Side-chain replacements in a minibinder against 2-amino-4-hydroxy-6-hydroxymethyldihydropteridine diphosphokinase

The target is 2-amino-4-hydroxy-6-hydroxymethyldihydropteridine diphosphokinase, a folate biosynthesis enzyme, here from the Terrabacteria group. The site spans a helical surface and an adjoining loop, mixing hydrophobic side chains with aspartates and arginines. All structures and binding effects are computed rather than measured, and may be mistaken.

Target sequence: MPPRRREATAFLGLGSNLGDRLAHLQDAVDLLHSRPGLRVVKLSSAYETEPVGGEHVGDEFLNLVVRVATRASPQRLLTASQAVEQALGRVRTVRWGPRTIDVDILLYDQRAVQTRRLQIPHPRLHERAFVLVPLCELAPDHPLPDGRTVAEVRDALGAAAGVEVSQLEVELPTSRNGGARA

Starting binder, 68 residues: QYMTPEEASRLIAFFAGELDRARARGPEAFQELRSRILIFVFNYYEGDPDAFDDFWDRLGELVERLAQ

Co-folded model of the target and the binder:
Amino acid sequence: MPPRRREATAFLGLGSNLGDRLAHLQDAVDLLHSRPGLRVVKLSSAYETEPVGGEHVGDEFLNLVVRVATRASPQRLLTASQAVEQALGRVRTVRWGPRTIDVDILLYDQRAVQTRRLQIPHPRLHERAFVLVPLCELAPDHPLPDGRTVAEVRDALGAAAGVEVSQLEVELPTSRNGGARA
Amino acid sequence: QYMTPEEASRLIAFFAGELDRARARGPEAFQELRSRILIFVFNYYEGDPDAFDDFWDRLGELVERLAQ
Repeated sequence: MPPRRREATAFLGLGSNLGDRLAHLQDAVDLLHSRPGLRVVKLSSAYETEPVGGEHVGDEFLNLVVRVATRASPQRLLTASQAVEQALGRVRTVRWGPRTIDVDILLYDQRAVQTRRLQIPHPRLHERAFVLVPLCELAPDHPLPDGRTVAEVRDALGAAAGVEVSQLEVELPTSRNGGARA
Repeated sequence: QYMTPEEASRLIAFFAGELDRARARGPEAFQELRSRILIFVFNYYEGDPDAFDDFWDRLGELVERLAQ
């Protein structure tokens, strides 16, 4: 069983549309990285994205994708993602501002998972430019169950109207704590 | 086993004071310390989101009061 100590590669989509969106995304990345057996190893650029529900409903989202290395099963990764959402995504009265954060599992190695609580690849991956554009930064050649790569699915979607690279930057946790690591 | 309410109140007061001093050094210092406290409290109250929320809300309220 020792060779079974496998580190999986997973990709998570993060989004925030309320309050200090950059701080919310940074908090989410930091909390994910703090979980035992979970490491945030790479970040996409952050993207400003327009809400597509009806006629300009709500605020613009700030979205990115993170690549994580994990020994957690897909179910344990879901539990970790939900814990971060719960901590950061509550409707609030706290003076530090309202928090809305989404943490979605997009891909977990090349596995397909279909349970009541968890679908991987994420079921709406193929229709969401705000996911595909940043995901393609990290994993353009990643195969999907239908035989296409992430890049091919992005290209099939066409022009990514309403998805623009943001000037706001989320930092990798190891780069923020450069001297603290070792 | 979580700390007692009295211990939590003392720790909240301590963190609020440290954050207020970090604010005087600048927004980067404040954000760095805030992030470290967030990580600590989140992992300390693992599995108990109500306890996390109570601690975090009380900390935030005190930090705002000190800023006035």

The binder meets the site mainly through its second and third helices. Each candidate makes one replacement in the working design, the best binder so far, and is compared with it. Residues belong to the binder unless assigned to the target.

With aspartate in place of Glu32, in the second helix, the candidate is predicted to be a far poorer binder than the working design. Glu32 only grazes target Arg176, yet the shorter acid leaves no reliably modelled complex. So slight a contact does not explain the loss. Glu32 stays.

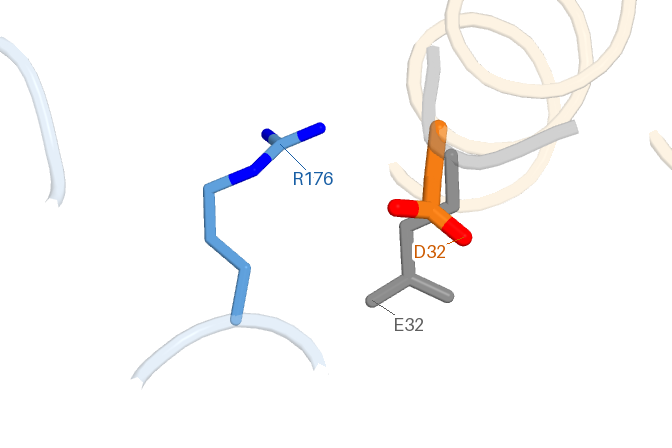
Aspartate (orange) in place of Glu32 (gray), overlaid on the earlier pose, with target Arg176 (blue). Here and below, any dashes link polar atoms that lie close in one sampled model; the discussion ignores those that don't recur across predictions.

Predicted binding with valine in place of Phe42 is far weaker. This second-helix ring lies against target Leu31, Arg35, Ala83, Val84 and Ala87, linking two stretches of the target chain. The valine candidate cannot be placed with confidence, plausibly because its side chain is too small to span this largely hydrophobic patch. Phe42 is kept.

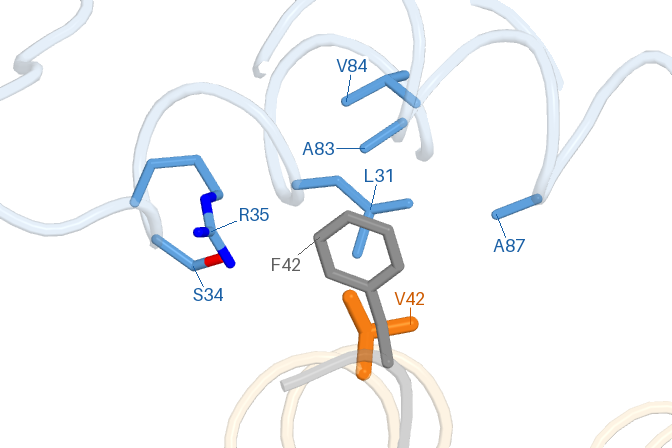
Valine in place of Phe42, overlaid on the earlier pose, with target Leu31, Arg35, Ala83, Val84 and Ala87.

The candidate with alanine in place of Asp53, in the third helix, is expected to associate far more readily. Aspartate forms a salt bridge with target Arg90; alanine gives that up but rests against both target Arg90 and Val91. Among other shifts, Trp56 reaches target Val91 and Ser35 gains a hydrogen bond to target Asp30, while Asn43 loses one to target Ser34. A small, uncharged side chain may let the helix settle closer to the loop. This candidate becomes the working design.

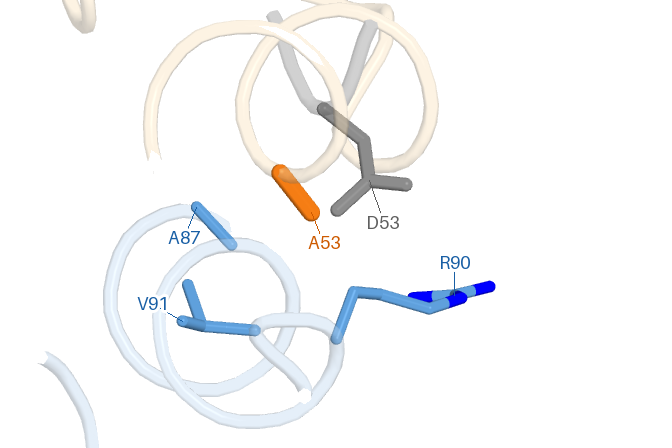
Alanine in place of Asp53, with target Ala87, Arg90 and Val91.

With histidine in place of Asp57, one turn further along, computed affinity falls. Aspartate contacts target Val91 and Arg92, and hydrogen-bonds to the target's Arg92 and Thr93 backbone and Thr93 side chain. Histidine holds no lasting contact, which suggests that its ring fits poorly against the loop. The replacement is dropped.

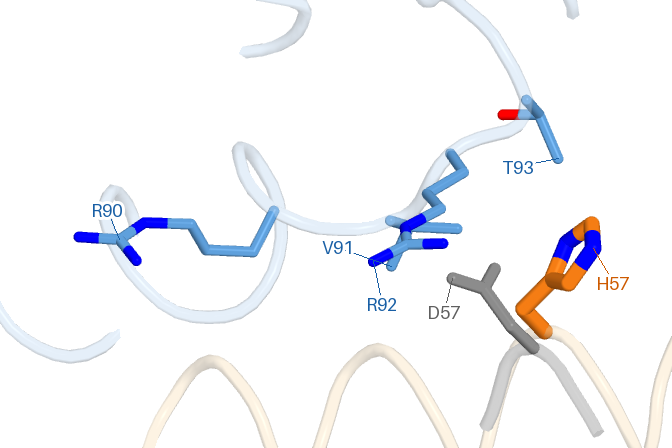
Histidine in place of Asp57, with target Arg90, Val91, Arg92 and Thr93.

Isoleucine in place of Phe42 severely undermines the modelled interaction. No dependable arrangement emerges once the ring is gone from the patch around target Leu31 and Val84. Isoleucine is larger than valine and still hydrophobic, so the position seems to need the reach or flat shape of phenylalanine, which stays.

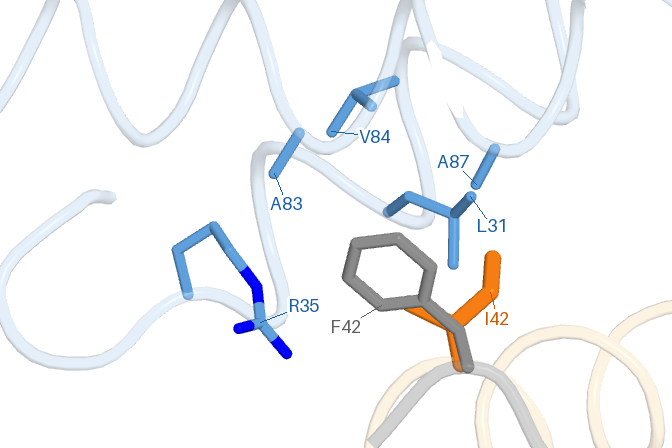
Isoleucine in place of Phe42, overlaid on the earlier pose, with target Leu31, Arg35, Ala83, Val84 and Ala87.

With valine in place of Trp56, in the third helix, predicted affinity appears about the same. Tryptophan lies against target Val91 and Trp96 and hydrogen-bonds to the latter's backbone. Valine loses the bond but keeps both nonpolar contacts, suggesting that these matter more. The working design retains Trp56.

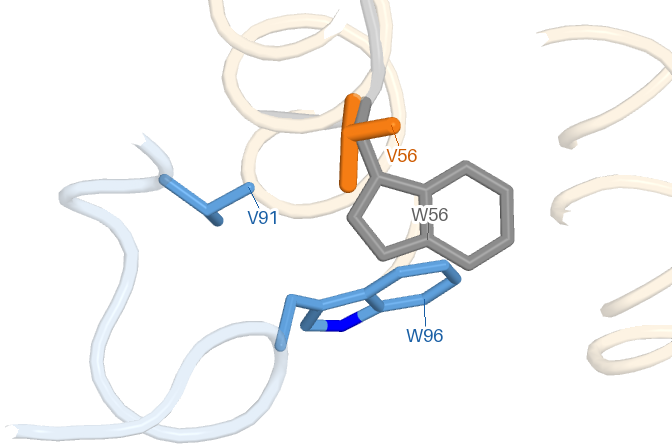
Valine in place of Trp56, with target Val91 and Trp96.

Methionine in place of Trp56 leaves the working design the better predicted binder. Methionine merely brushes target Ala87, giving up target Val91 and Trp96. Leu59 and Val63 also part from target Trp96, and Asp57 loses a hydrogen bond to target Thr93. A flexible chain may support this region less well than the more rigid tryptophan or valine. Trp56 stays.

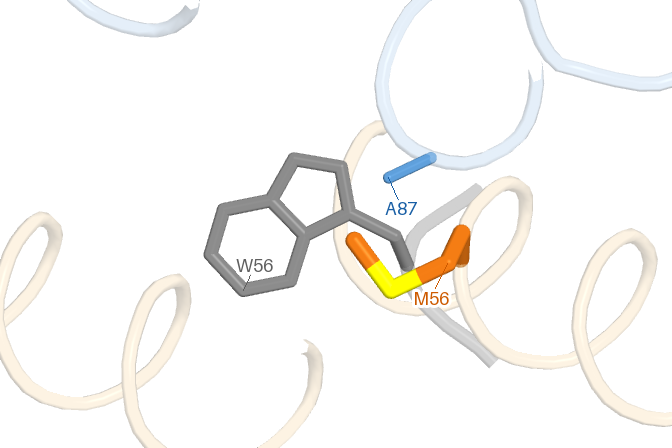
Methionine in place of Trp56, with the earlier binder overlaid on the new pose and target Ala87 drawn.

Modelled binding with glycine in place of Asp50 is weaker. Near the start of the third helix, aspartate forms a salt bridge with target Arg90, whereas glycine has no stable partner. Ala53 and Trp56 also lose contact with target Val91. Both the missing charge and glycine's flexibility could contribute, and Asp50 is retained.

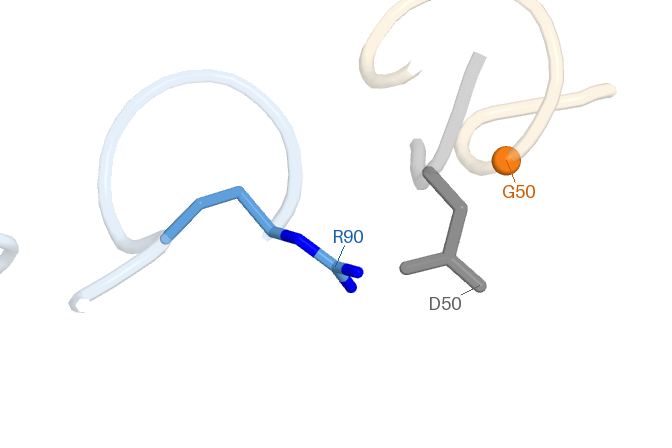
Glycine in place of Asp50, with target Arg90.

The candidate with valine in place of Ala53 is predicted to associate far less readily. Valine still meets target Arg90 but no longer target Val91, and Pro49 separates from target Gln86. Since alanine outperforms both aspartate and valine, the space probably suits a very small side chain; alanine's preference for helices may also help. Ala53 stays.

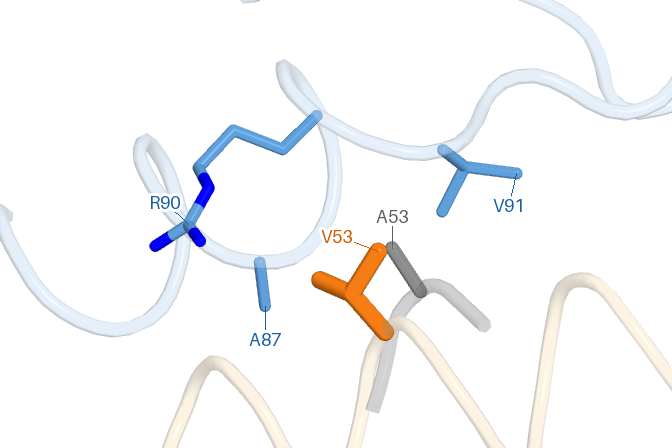
Valine in place of Ala53, with target Ala87, Arg90 and Val91.

With alanine in place of Asp50, expected affinity declines. The salt bridge to target Arg90 again disappears, and Ala53, Trp56 and Asp57 all lose touch with target Val91. Alanine suits helices, so the lost acid is a likelier common cause than flexibility for the two results here. Asp50 is kept.

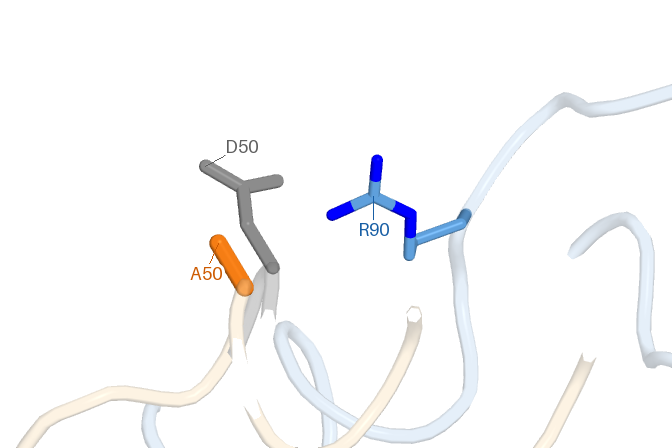
Alanine in place of Asp50, with target Arg90.

Serine in place of Asp57 reinforces the predicted interaction. Of aspartate's hydrogen bonds, serine keeps only that to the backbone of target Arg92. Glu61 gains contact with target Thr93, while Glu46 loses its salt bridge to target Arg35. The contacts alone do not explain the gain, though a small, neutral hydroxyl may sit beside the loop more easily than a charge or a histidine ring. Ser57 joins Ala53 in the working design.

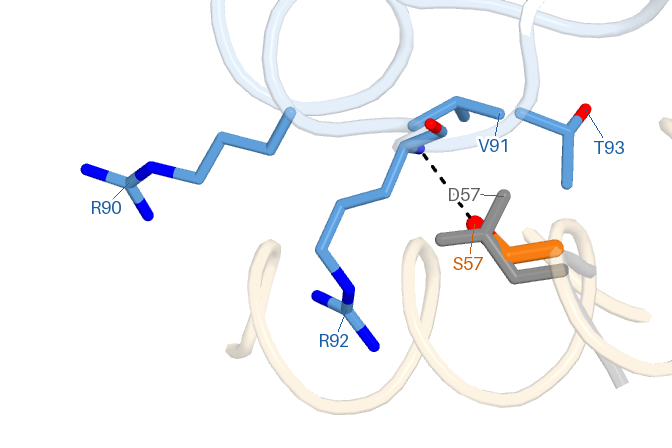
Serine in place of Asp57, with target Arg90, Val91, Arg92 and Thr93.

With leucine in place of Gly60, in the third helix, computed affinity is higher. Glycine scarcely meets target Trp96, and leucine only skims target Val91 and Thr93. Glu61 gains a hydrogen bond to the backbone of target Val94, while Trp56 leaves target Trp96. With so little direct contact, the benefit may come from steadying the helix by removing a glycine. Leu60 is carried forward.

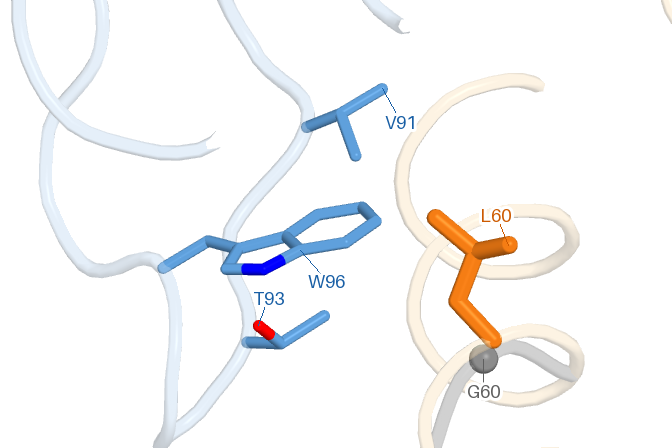
Leucine in place of Gly60, with target Val91, Thr93 and Trp96.

With isoleucine in place of Leu60, the candidate roughly matches the working design in predicted binding. Faint contacts with target Val91 and Thr93 give way to faint ones with target Val91 and Arg99, and the packing of Glu61 moves from target Thr93 to target Val94. The exact branching seems unimportant, and Leu60 stays.

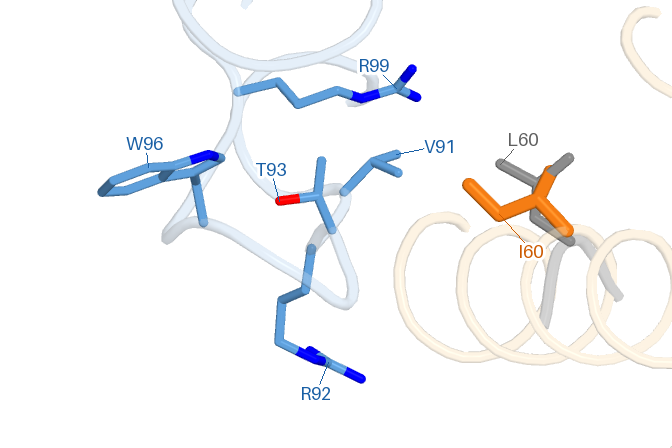
Isoleucine in place of Leu60, with target Val91, Arg92, Thr93, Trp96 and Arg99.

Predicted binding with tyrosine in place of Leu38, in the second helix, is far weaker. Leucine rests against target Asp27 and Leu31, and tyrosine keeps only the former. The binder shifts, with Pro49 and Phe52 losing target Ala87 and Pro49 also losing target Arg90. The ring is probably too bulky for this space, and Leu38 is retained.

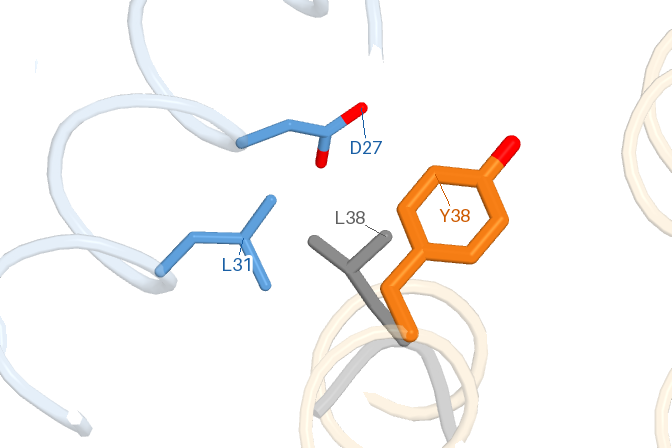
Tyrosine in place of Leu38, with target Asp27 and Leu31.

The candidate with isoleucine in place of Leu38 is expected to associate about as readily as the working design. It preserves the contacts with target Asp27 and Leu31, consistent with a space suited to an aliphatic group of this size. Ser57 and Leu60 gain packing against the target loop, while Arg34 approaches the like charge of target Arg99. Leu38 stays.

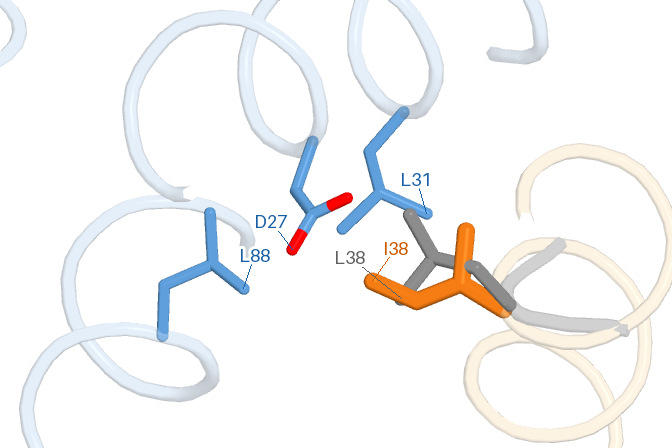
Isoleucine in place of Leu38, with target Asp27, Leu31 and Leu88.

The best design overall carries alanine in place of Asp53, serine in place of Asp57 and leucine in place of Gly60. Its interface is confidently modelled, and it is predicted to bind far better than the starting binder.

Final sequence: QYMTPEEASRLIAFFAGELDRARARGPEAFQELRSRILIFVFNYYEGDPDAFADFWSRLLELVERLAQ

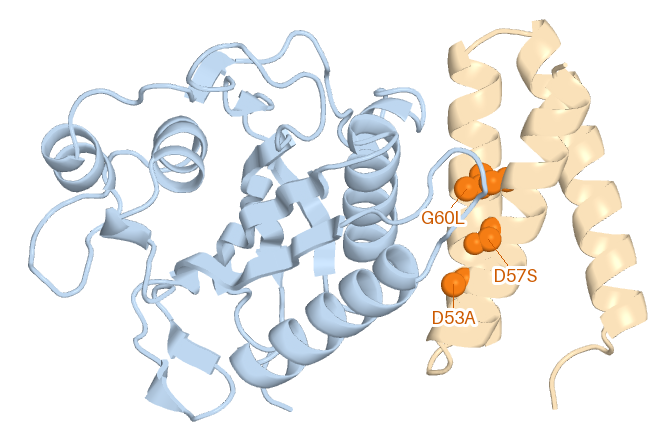
The whole final complex, with the target pale blue, the binder pale orange and the binder's Ala53, Ser57 and Leu60 side chains as orange spheres.

On the second helix, the predictions favor phenylalanine at position 42 against the patch around target Leu31 and Val84, leucine or isoleucine at 38, and glutamate over aspartate at 32, the last for unclear reasons. They disfavor valine or isoleucine at 42 and tyrosine at 38.

On the third helix, they favor aspartate at 50 to pair with target Arg90, a small alanine at 53, and tryptophan or valine at 56 against target Val91. Serine is preferred at 57, beside the target loop's backbone, and leucine or isoleucine over glycine at 60. They argue against removing the acid at 50, and against aspartate or valine at 53, methionine at 56 and histidine at 57.